# An antibody Fv against a phage tail assembly chaperone-like domain

The binder covers a largely helical surface of a phage tail assembly chaperone-like domain-containing protein from Gammaproteobacteria, where aliphatic side chains lie among charged and polar ones.

Target: METQSFAYDENDLVTQSRWAEVRAIRDAKLSGADALMNLAMDSGLETVAIAEYRQALRNIPQTYNQPDDVVWPQKPLLPQASA

Starting Fv: VH: QVQLVQSGAEVKKPGASVKVSCKASGYTFTKGFIHWVRQAPGQGLEYMGWISPNSGITNYAQKFQGRVTMTRDTSISTVYMEVRRLRSDDTAVYYCATLGPRGLVWGQGTLVTVSS VL: DIVMTQSPSSLSASVGDRVTITCRASQNISKLLHWYQHEPGKAPKLLIYAASNLKGGVTSRFSGSGSGTDFTLTISTLQPEDFATYYCLQAYSAFLTFGGGTKVDIK

A model of the two together, with the target as the first chain:
């Protein structure tokens, strides 16, 4: 049912540029998640929620058809010390 | 239609700060970045950085790191760009811009003059 | 950063001349390059978007071509209102970069 835009369509230009903006936000959030992962590993804390968060961020371009529909996953809190 | 309206011209002394506002209308304010660009007399367009109004995340060009702060107030669809510790070579027209249906939509520009 | 190298930095031309301006990107930016006309004291005016698409309302004397790293703006028959400065802009990344500009002066 959706019509594919021509490469010259104004909406196609906006969509491509908005995906660049979405990727910029994702990359910023991935950097923050890397810092959180390093802290958790250095402190002997569980990392599963951080890894799941990273995967959700990486999947954003496959999860959403339109950049304006993106709902960002919530950054996990630093977990309690294991055992 | 997408429109960006900036605050008026300012005259500042070296060492002062300036805060330029950019009010957006005609679209969902949280759907795209606001970019800031300036042009000093006799110079080309100089990119300063962007702010995401949705997240508040910013990215500043290296030249402006430490002197520029971008913020937003989503309740009035407005972003702010502040330059601290102004120097005479900060004299320029400052533009905000956002992605509209026909490419970037520019604000009207704000002249900031820095003189003794 | 994606570096945009624009040439020439200035040129002198007469009404009726054909003018060609180039931009080269430091990496592949697909067709996500835009051309702007800029007159001092006004906001930049979009001419060509996505390398080759004429913005509605812009005179067909302007045309654009290229993809990847090499891009060209052409003014087929220069008119008095075309004496301005022209900039390319890449929007492939969210961190925008401009070419250095090309000032087109009356010969």
């Amino acid at each position: 049912m959706e019509t594919q835009s021509f490469a010259y369509d104004e909406n196609d230009l906006v969509t491509q540029s908005r995906w660049a903006e979405v990727r910029a936000i994702r990359d910023a959030k991935l950097s923050g998640a890397d810092a959180l992962m390093n802290l958790a590993m250095d402190s002997g804390l569980e990392t599963v929620a951080i890894a799941e968060y990273r995967q959700a961020l990486r999947n954003i371009p496959q999860t959403y058809n339109q950049p304006d529909d993106v709902v960002w996953p919530q950054k996990p809190l630093l977990p309690q010390a294991s055992a | 239609q997408v429109q960006l309206v900036q605050s008026g011209a300012e005259v500042k002394k070296p060492g002062a700060s300036v805060k330029v506002s950019c009010k957006a209308s005609g679209y969902t304010f949280t759907k795209g970045f606001i970019h800031w660009v300036r042009q000093a007399p006799g110079q080309g367009l100089e990119y300063m950085g962007w702010i995401s109004p949705n997240s508040g995340i910013t990215n500043y060009a290296q030249k402006f790191q430490g002197r520029v702060t971008m913020t937003r107030d989503t309740s009035i669809s407005t972003v702010y760009m502040e330059v601290r510790r102004l120097r005479s070579d900060d004299t320029a027209v400052y533009y905000c811009a956002t992605l509209g249906p026909r490419g970037l939509v520019w604000g009207q520009g704000t002249l900031v003059t820095v003189s003794s | 950063d994606i570096v945009m190298t624009q040439s020439p930095s200035s040129l002198s031309a007469s009404v009726g001349d054909r003018v060609t301006i180039t931009c080269r990107a430091s990496q592949n930016i697909s067709k996500l390059l835009h051309w702007y006309q800029h007159e001092p004291g006004k906001a930049p005016k979009l001419l060509i978007y996505a390398a080759s698409n004429l913005k509605g309302g812009v005179t067909s004397r302007f045309s654009g071509s290229g993809s990847g790293t090499d891009f060209t703006l052409t003014i087929s028959t220069l008119q008095p209102e075309d004496f301005a400065t022209y900039y390319c802009l890449q929007a492939y990344s969210a961190f925008l970069t401009f070419g250095g500009g090309t000032k087109v002066d009356i010969k």

Heavy- and light-chain residues carry the prefixes H: and L: and are numbered sequentially along each chain; unprefixed residues belong to the target. All structures and outcomes are model predictions, and experiments might show otherwise.

## Trial 1: H:F33R

In CDR-H1, H:F33 lies against E21, A24 and I25 and forms a backbone hydrogen bond with E21. The predicted effect of arginine is strongly negative, and no reliable complex emerges. A charge probably suits A24 and I25 poorly, even with an acid nearby.

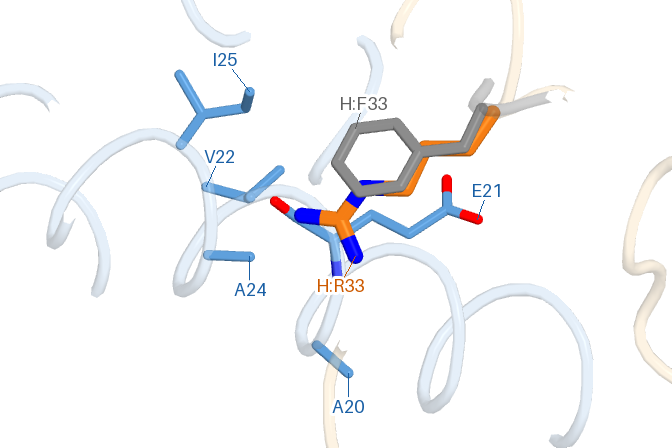
H:F33R overlaid on the earlier pose near E21, A24 and I25, with the old side chain gray, the new one orange and target residues blue. Throughout, dashed lines are the polar contacts of just the one model drawn; only those that persist from model to model count as bonds in the text.

## Trial 2: L:Y92F

L:Y92 in CDR-L3 only grazes A20. Removing its hydroxyl is predicted to be neutral. Phenylalanine grazes A20 too, suggesting that the hydroxyl contributes little. Elsewhere, L:A50 gains contact with L13, while H:K31 loses its backbone hydrogen bond to R18.

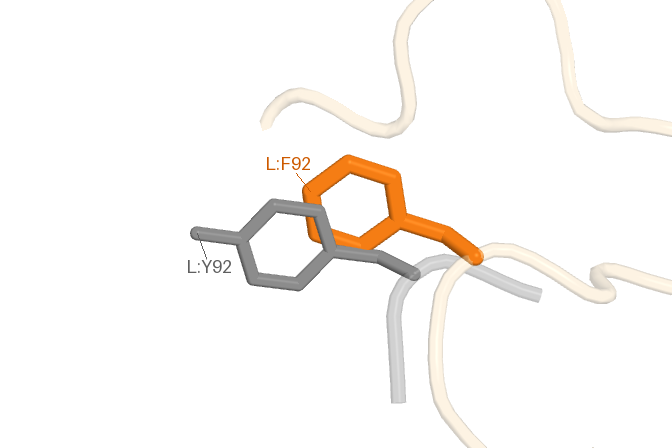
L:Y92F, with no target residue close enough to draw.

## Trial 3: H:L99R/L:Y49W

H:L99 in CDR-H3 rests on V14, S17 and R18, and the framework residue L:Y49 on E10 and L13. The pair scores about level with the starting design. Arginine hydrogen-bonds to S17 and forms a salt bridge with E21, but gives up V14 and R18. Tryptophan keeps only E10, and the H:K31 bond to R18 disappears. Polar gains may simply offset these losses.

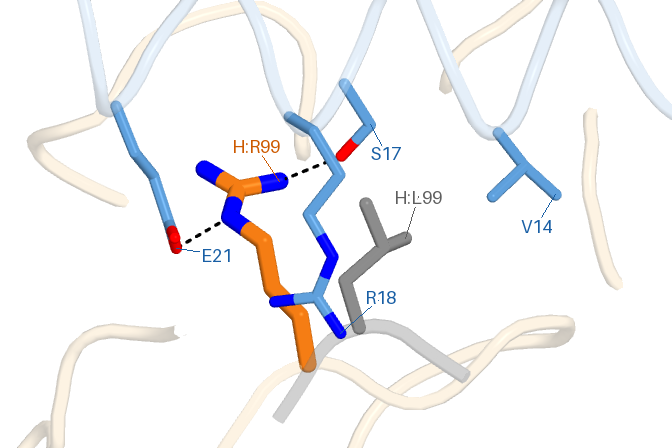
H:L99R with V14, S17, R18 and E21.

## Trial 4: H:F33E

Glutamate replaces the ring that covers E21, A24 and I25. This variant scores far below the current lead and cannot be placed with confidence. Since both charges fare badly, loss of nonpolar contact is a plausible common cause, perhaps compounded here by repulsion from E21.

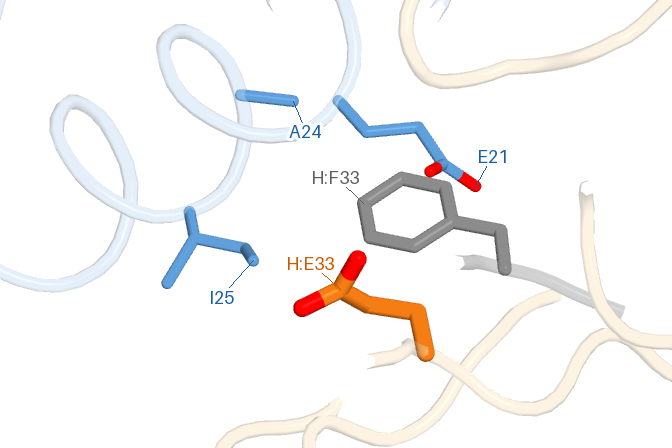
H:F33E with E21, A24 and I25.

## Trial 5: H:R102L/L:N53E

H:R102 in CDR-H3 forms a salt bridge with E10, whereas L:N53 in CDR-L2 has no stable partner. The predicted effect is negligible. Neither new residue holds a contact, so the salt bridge appears dispensable, at least in this combination.

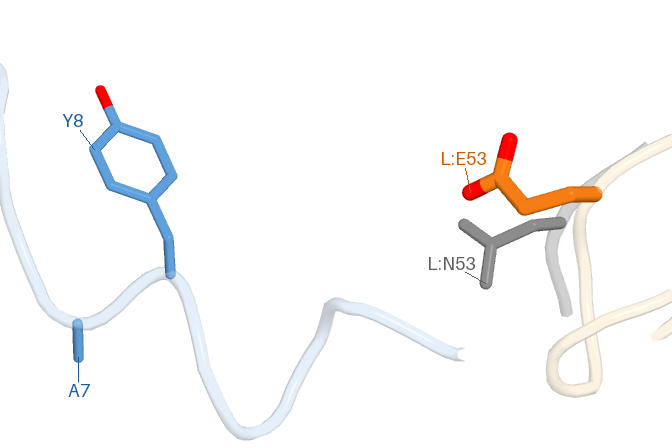
L:N53E near A7 and Y8.

## Trial 6: H:N54D

H:N54 in CDR-H2 brushes W72. Exchanging its amide for a carboxylate is predicted to be beneficial, and the variant becomes the current lead. Aspartate makes no persistent contact with the target, so the contacts leave the gain unexplained.

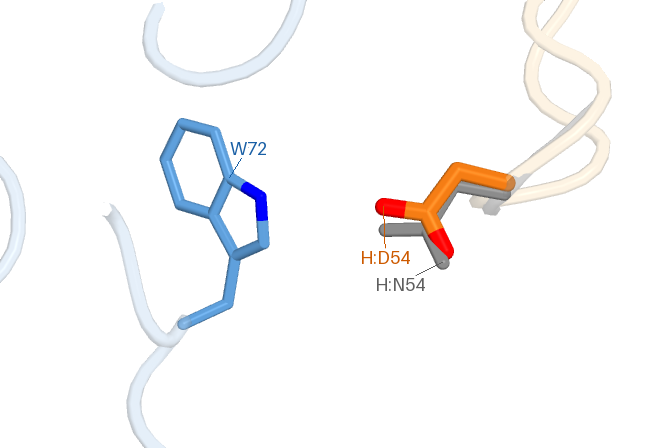
H:N54D near W72.

## Trial 7: H:G32Y/L:A94Y

H:G32 in CDR-H1 just reaches R18 and E21, and L:A94 in CDR-L3 sits against E21. The double mutant scores far below the current lead, with no dependable binding geometry. Two large rings may crowd the area around E21, though either alone could be responsible.

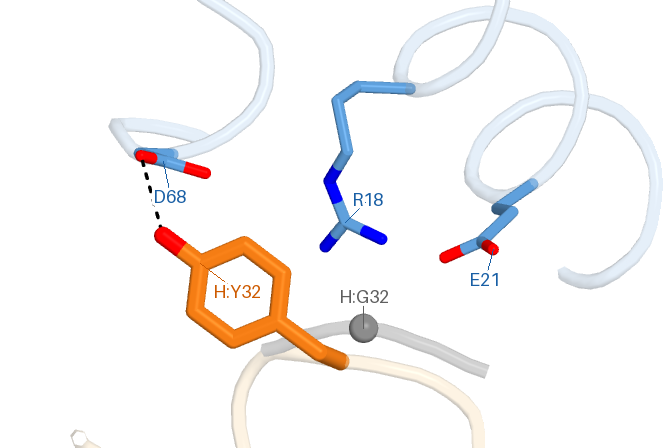
H:G32Y with R18, E21 and D68.

## Trial 8: H:F33W/L:A50G

These mutations enlarge the ring over E21, A24 and I25 and remove a CDR-L2 methyl group that skims L13. Together they are predicted to be highly deleterious, leaving the orientation of the Fv uncertain. The indole may be too bulky, but glycine could also loosen the light-chain loop.

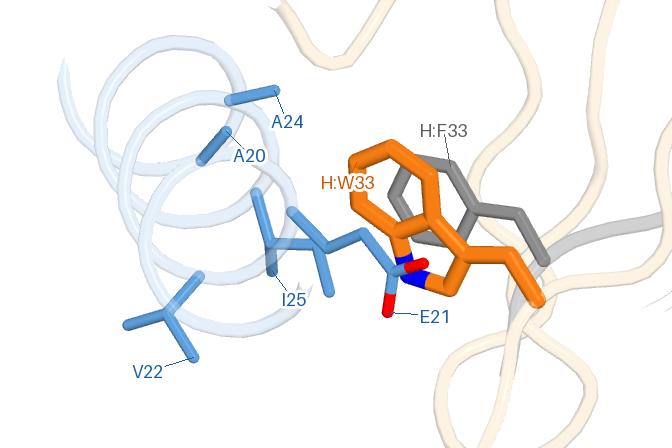
H:F33W with E21, A24, I25 and neighboring residues.

## Trial 9: H:P101L/L:L32M

In the current lead, H:P101 in CDR-H3 contacts E10 and V14, and L:L32 in CDR-L1 contacts L13 and Q16. The prediction is essentially unchanged. Leucine retains only V14, while methionine keeps both partners and adds S17. Both sites seem to accept another nonpolar side chain.

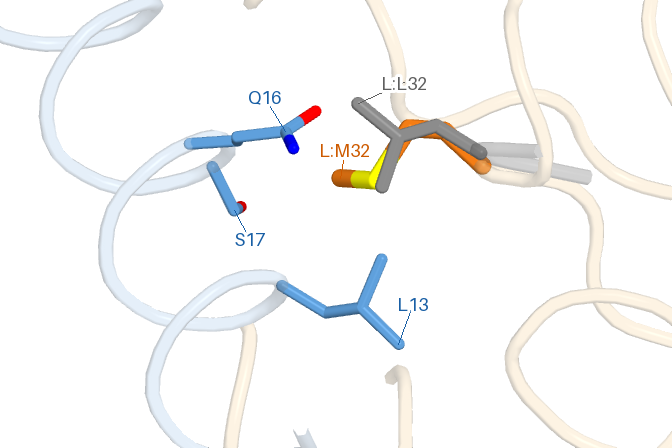
L:L32M with L13, Q16 and S17.

## Trial 10: H:F33Y/H:I57L

H:F33 shares I25 with H:I57, a CDR-H2 residue that also meets A28 and K29. Although both mutations are conservative, the predicted effect is sharply negative and no credible arrangement is found. The added hydroxyl or the shifted branch may disturb a close fit around I25.

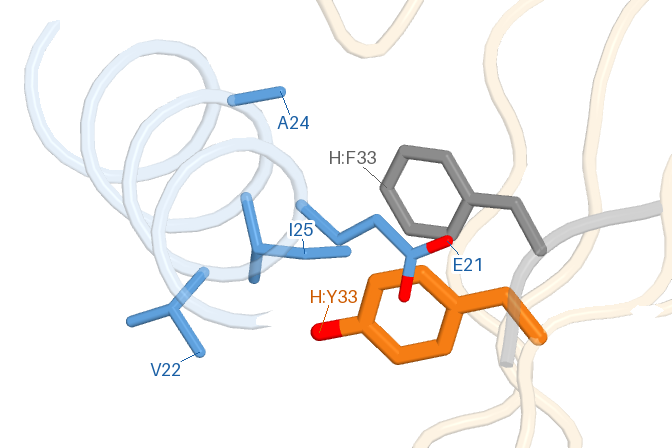
H:F33Y with E21, V22, A24 and I25.

## Trial 11: H:G32V

Valine replaces the glycine at the fringe of R18 and E21. It scores on a par with the current lead. The new side chain settles against R18, but H:K31 loses a hydrogen bond to the backbone of D68. A modest side chain apparently fits, with no net benefit.

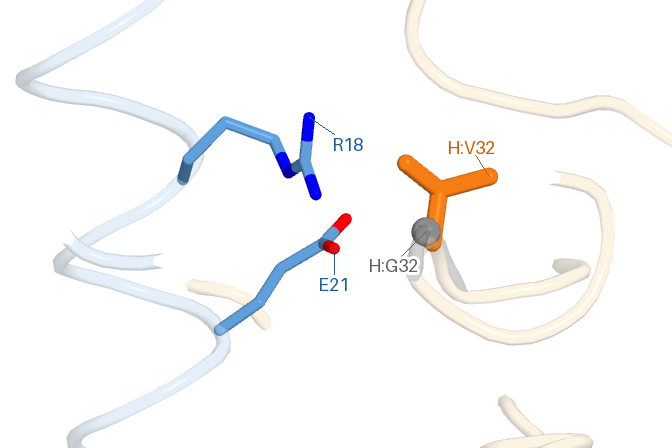
H:G32V with R18 and E21.

## Trial 12: H:S52R/L:N53Y

H:S52 in CDR-H2 makes slight contact with I25, as L:N53 now does with Q4. The pair is predicted to be very deleterious, and the complex is poorly defined. Arginine beside the nonpolar I25 is a reasonable suspect, although tyrosine cannot be cleared.

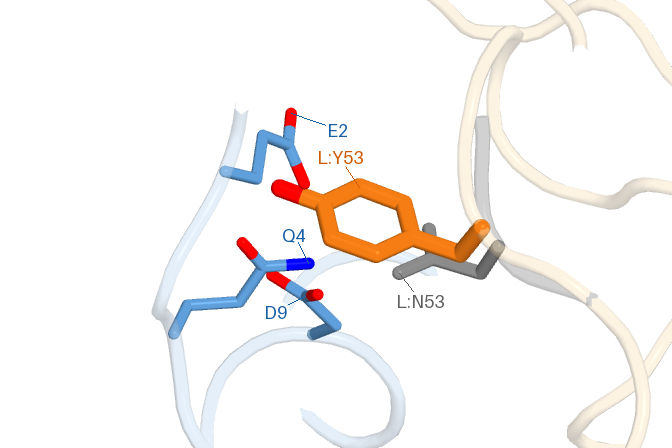
L:N53Y overlaid on the earlier pose near E2, Q4 and D9.

## Trial 13: H:D54N/L:A91D

One mutation restores asparagine at H:54, where aspartate has no lasting contact; the other replaces a CDR-L3 alanine that grazes S17. The result falls far below the current lead, without a trustworthy pose. Earlier designs docked with H:N54, so the likelier cause is a carboxylate at L:91 that is costly to bury.

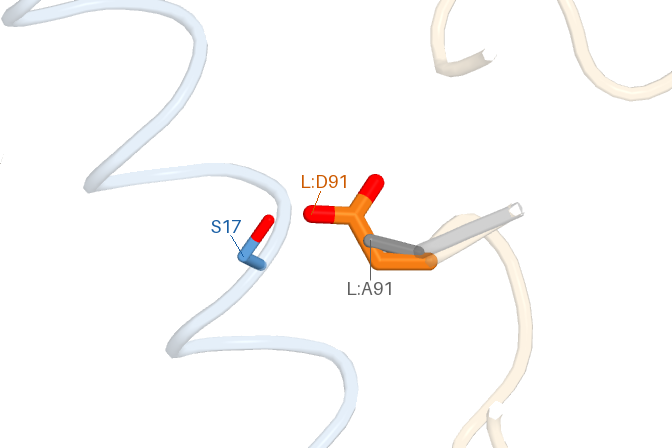
L:A91D overlaid on the earlier pose beside S17.

## Trial 14: H:G32D/H:S52P

H:G32 lightly touches R18 and E21, and H:S52 lightly touches I25. The predicted effect is again strongly negative, and the Fv has no settled position. Aspartate might be repelled by E21, or proline might distort CDR-H2; the pair cannot distinguish these explanations.

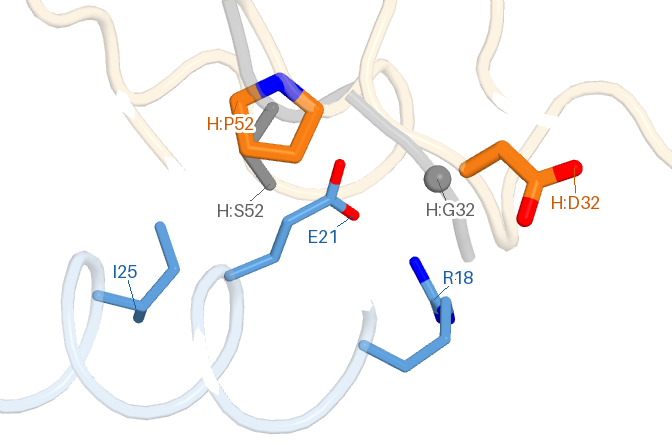
H:G32D/H:S52P overlaid on the earlier pose near R18, E21 and I25.

## Trial 15: L:S30N/L:A91L

L:S30 in CDR-L1 and L:A91 make only glancing contact with Q16 and S17, respectively. This variant scores above the current lead and replaces it. Asparagine stays marginal, while L:L91 forms a backbone hydrogen bond with S17 and H:L99 gains contact with R18. Leucine may seat the loop better, though neither mutation is tested alone.

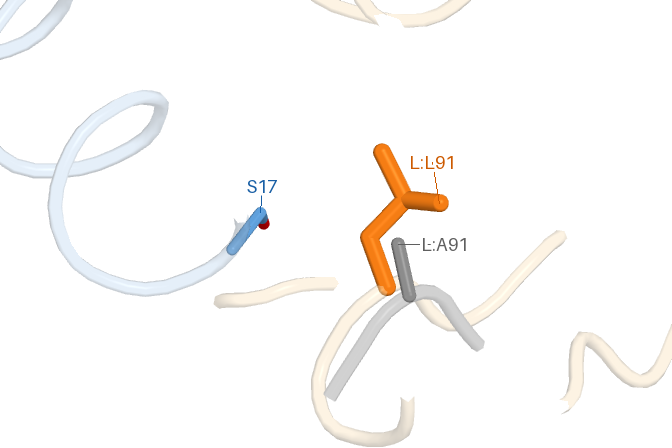
L:A91L beside S17.

## Trial 16: H:F33L/L:Y92F

Leucine replaces the ring over E21, A24 and I25, and the tyrosine near A20 again loses its hydroxyl. The predicted effect is positive, and both mutations are kept. H:L33 retains E21, I25 and the backbone hydrogen bond but releases A24, while L:F92 still only skims A20. H:L99 gains E21, H:W50 and H:I57 lose I25, and H:K31 loses its bond to R18.

L:Y92F alone was neutral in an earlier background, which points to leucine as the likelier contributor. A smaller nonpolar side chain may let the helix settle more comfortably.

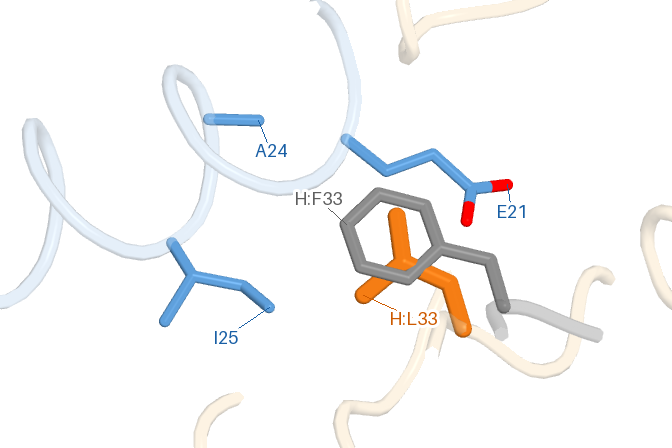
H:F33L with E21, A24 and I25.

## The resulting design

The best design overall combines H:F33L/H:N54D/L:S30N/L:A91L/L:Y92F. It scores far above the starting Fv, and its predicted interface is moderately confident.

Final Fv: VH: QVQLVQSGAEVKKPGASVKVSCKASGYTFTKGLIHWVRQAPGQGLEYMGWISPDSGITNYAQKFQGRVTMTRDTSISTVYMEVRRLRSDDTAVYYCATLGPRGLVWGQGTLVTVSS VL: DIVMTQSPSSLSASVGDRVTITCRASQNINKLLHWYQHEPGKAPKLLIYAASNLKGGVTSRFSGSGSGTDFTLTISTLQPEDFATYYCLQLFSAFLTFGGGTKVDIK

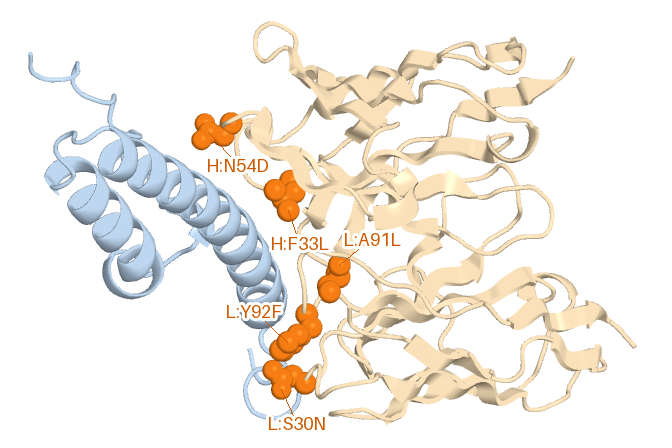
The final complex, with the target pale blue, the binder pale orange and the mutated side chains as orange spheres.

## What the target asks of a binder

The modelled interface centers on E21, which hydrogen-bonds with H:L33 and H:H35 and also contacts H:L99 and L:A94. The predictions favor a nonpolar side chain without added bulk at H:33, with leucine in the best design. Beside it, H:W50 covers A24, H:S52 meets I25, and H:I57 reaches A28 and K29.

Further along the helix, they favor leucine at L:91 beside S17, as tested together with L:N30. Leucine or methionine suits L:32 over L13 and Q16. H:L99 spans S17, R18 and E21, and arginine there brings no net gain in the pair tried. L:Y49 and H:R102 engage E10, although the salt bridge seems optional. Aspartate is preferred to asparagine at H:54, for no visible reason.

The clearest thing to avoid is a charge at H:33. With less certainty, because they come in pairs, the predictions also disfavor larger rings at H:33, tyrosine at H:32 or L:94, aspartate at H:32 or L:91, and arginine or proline at H:52.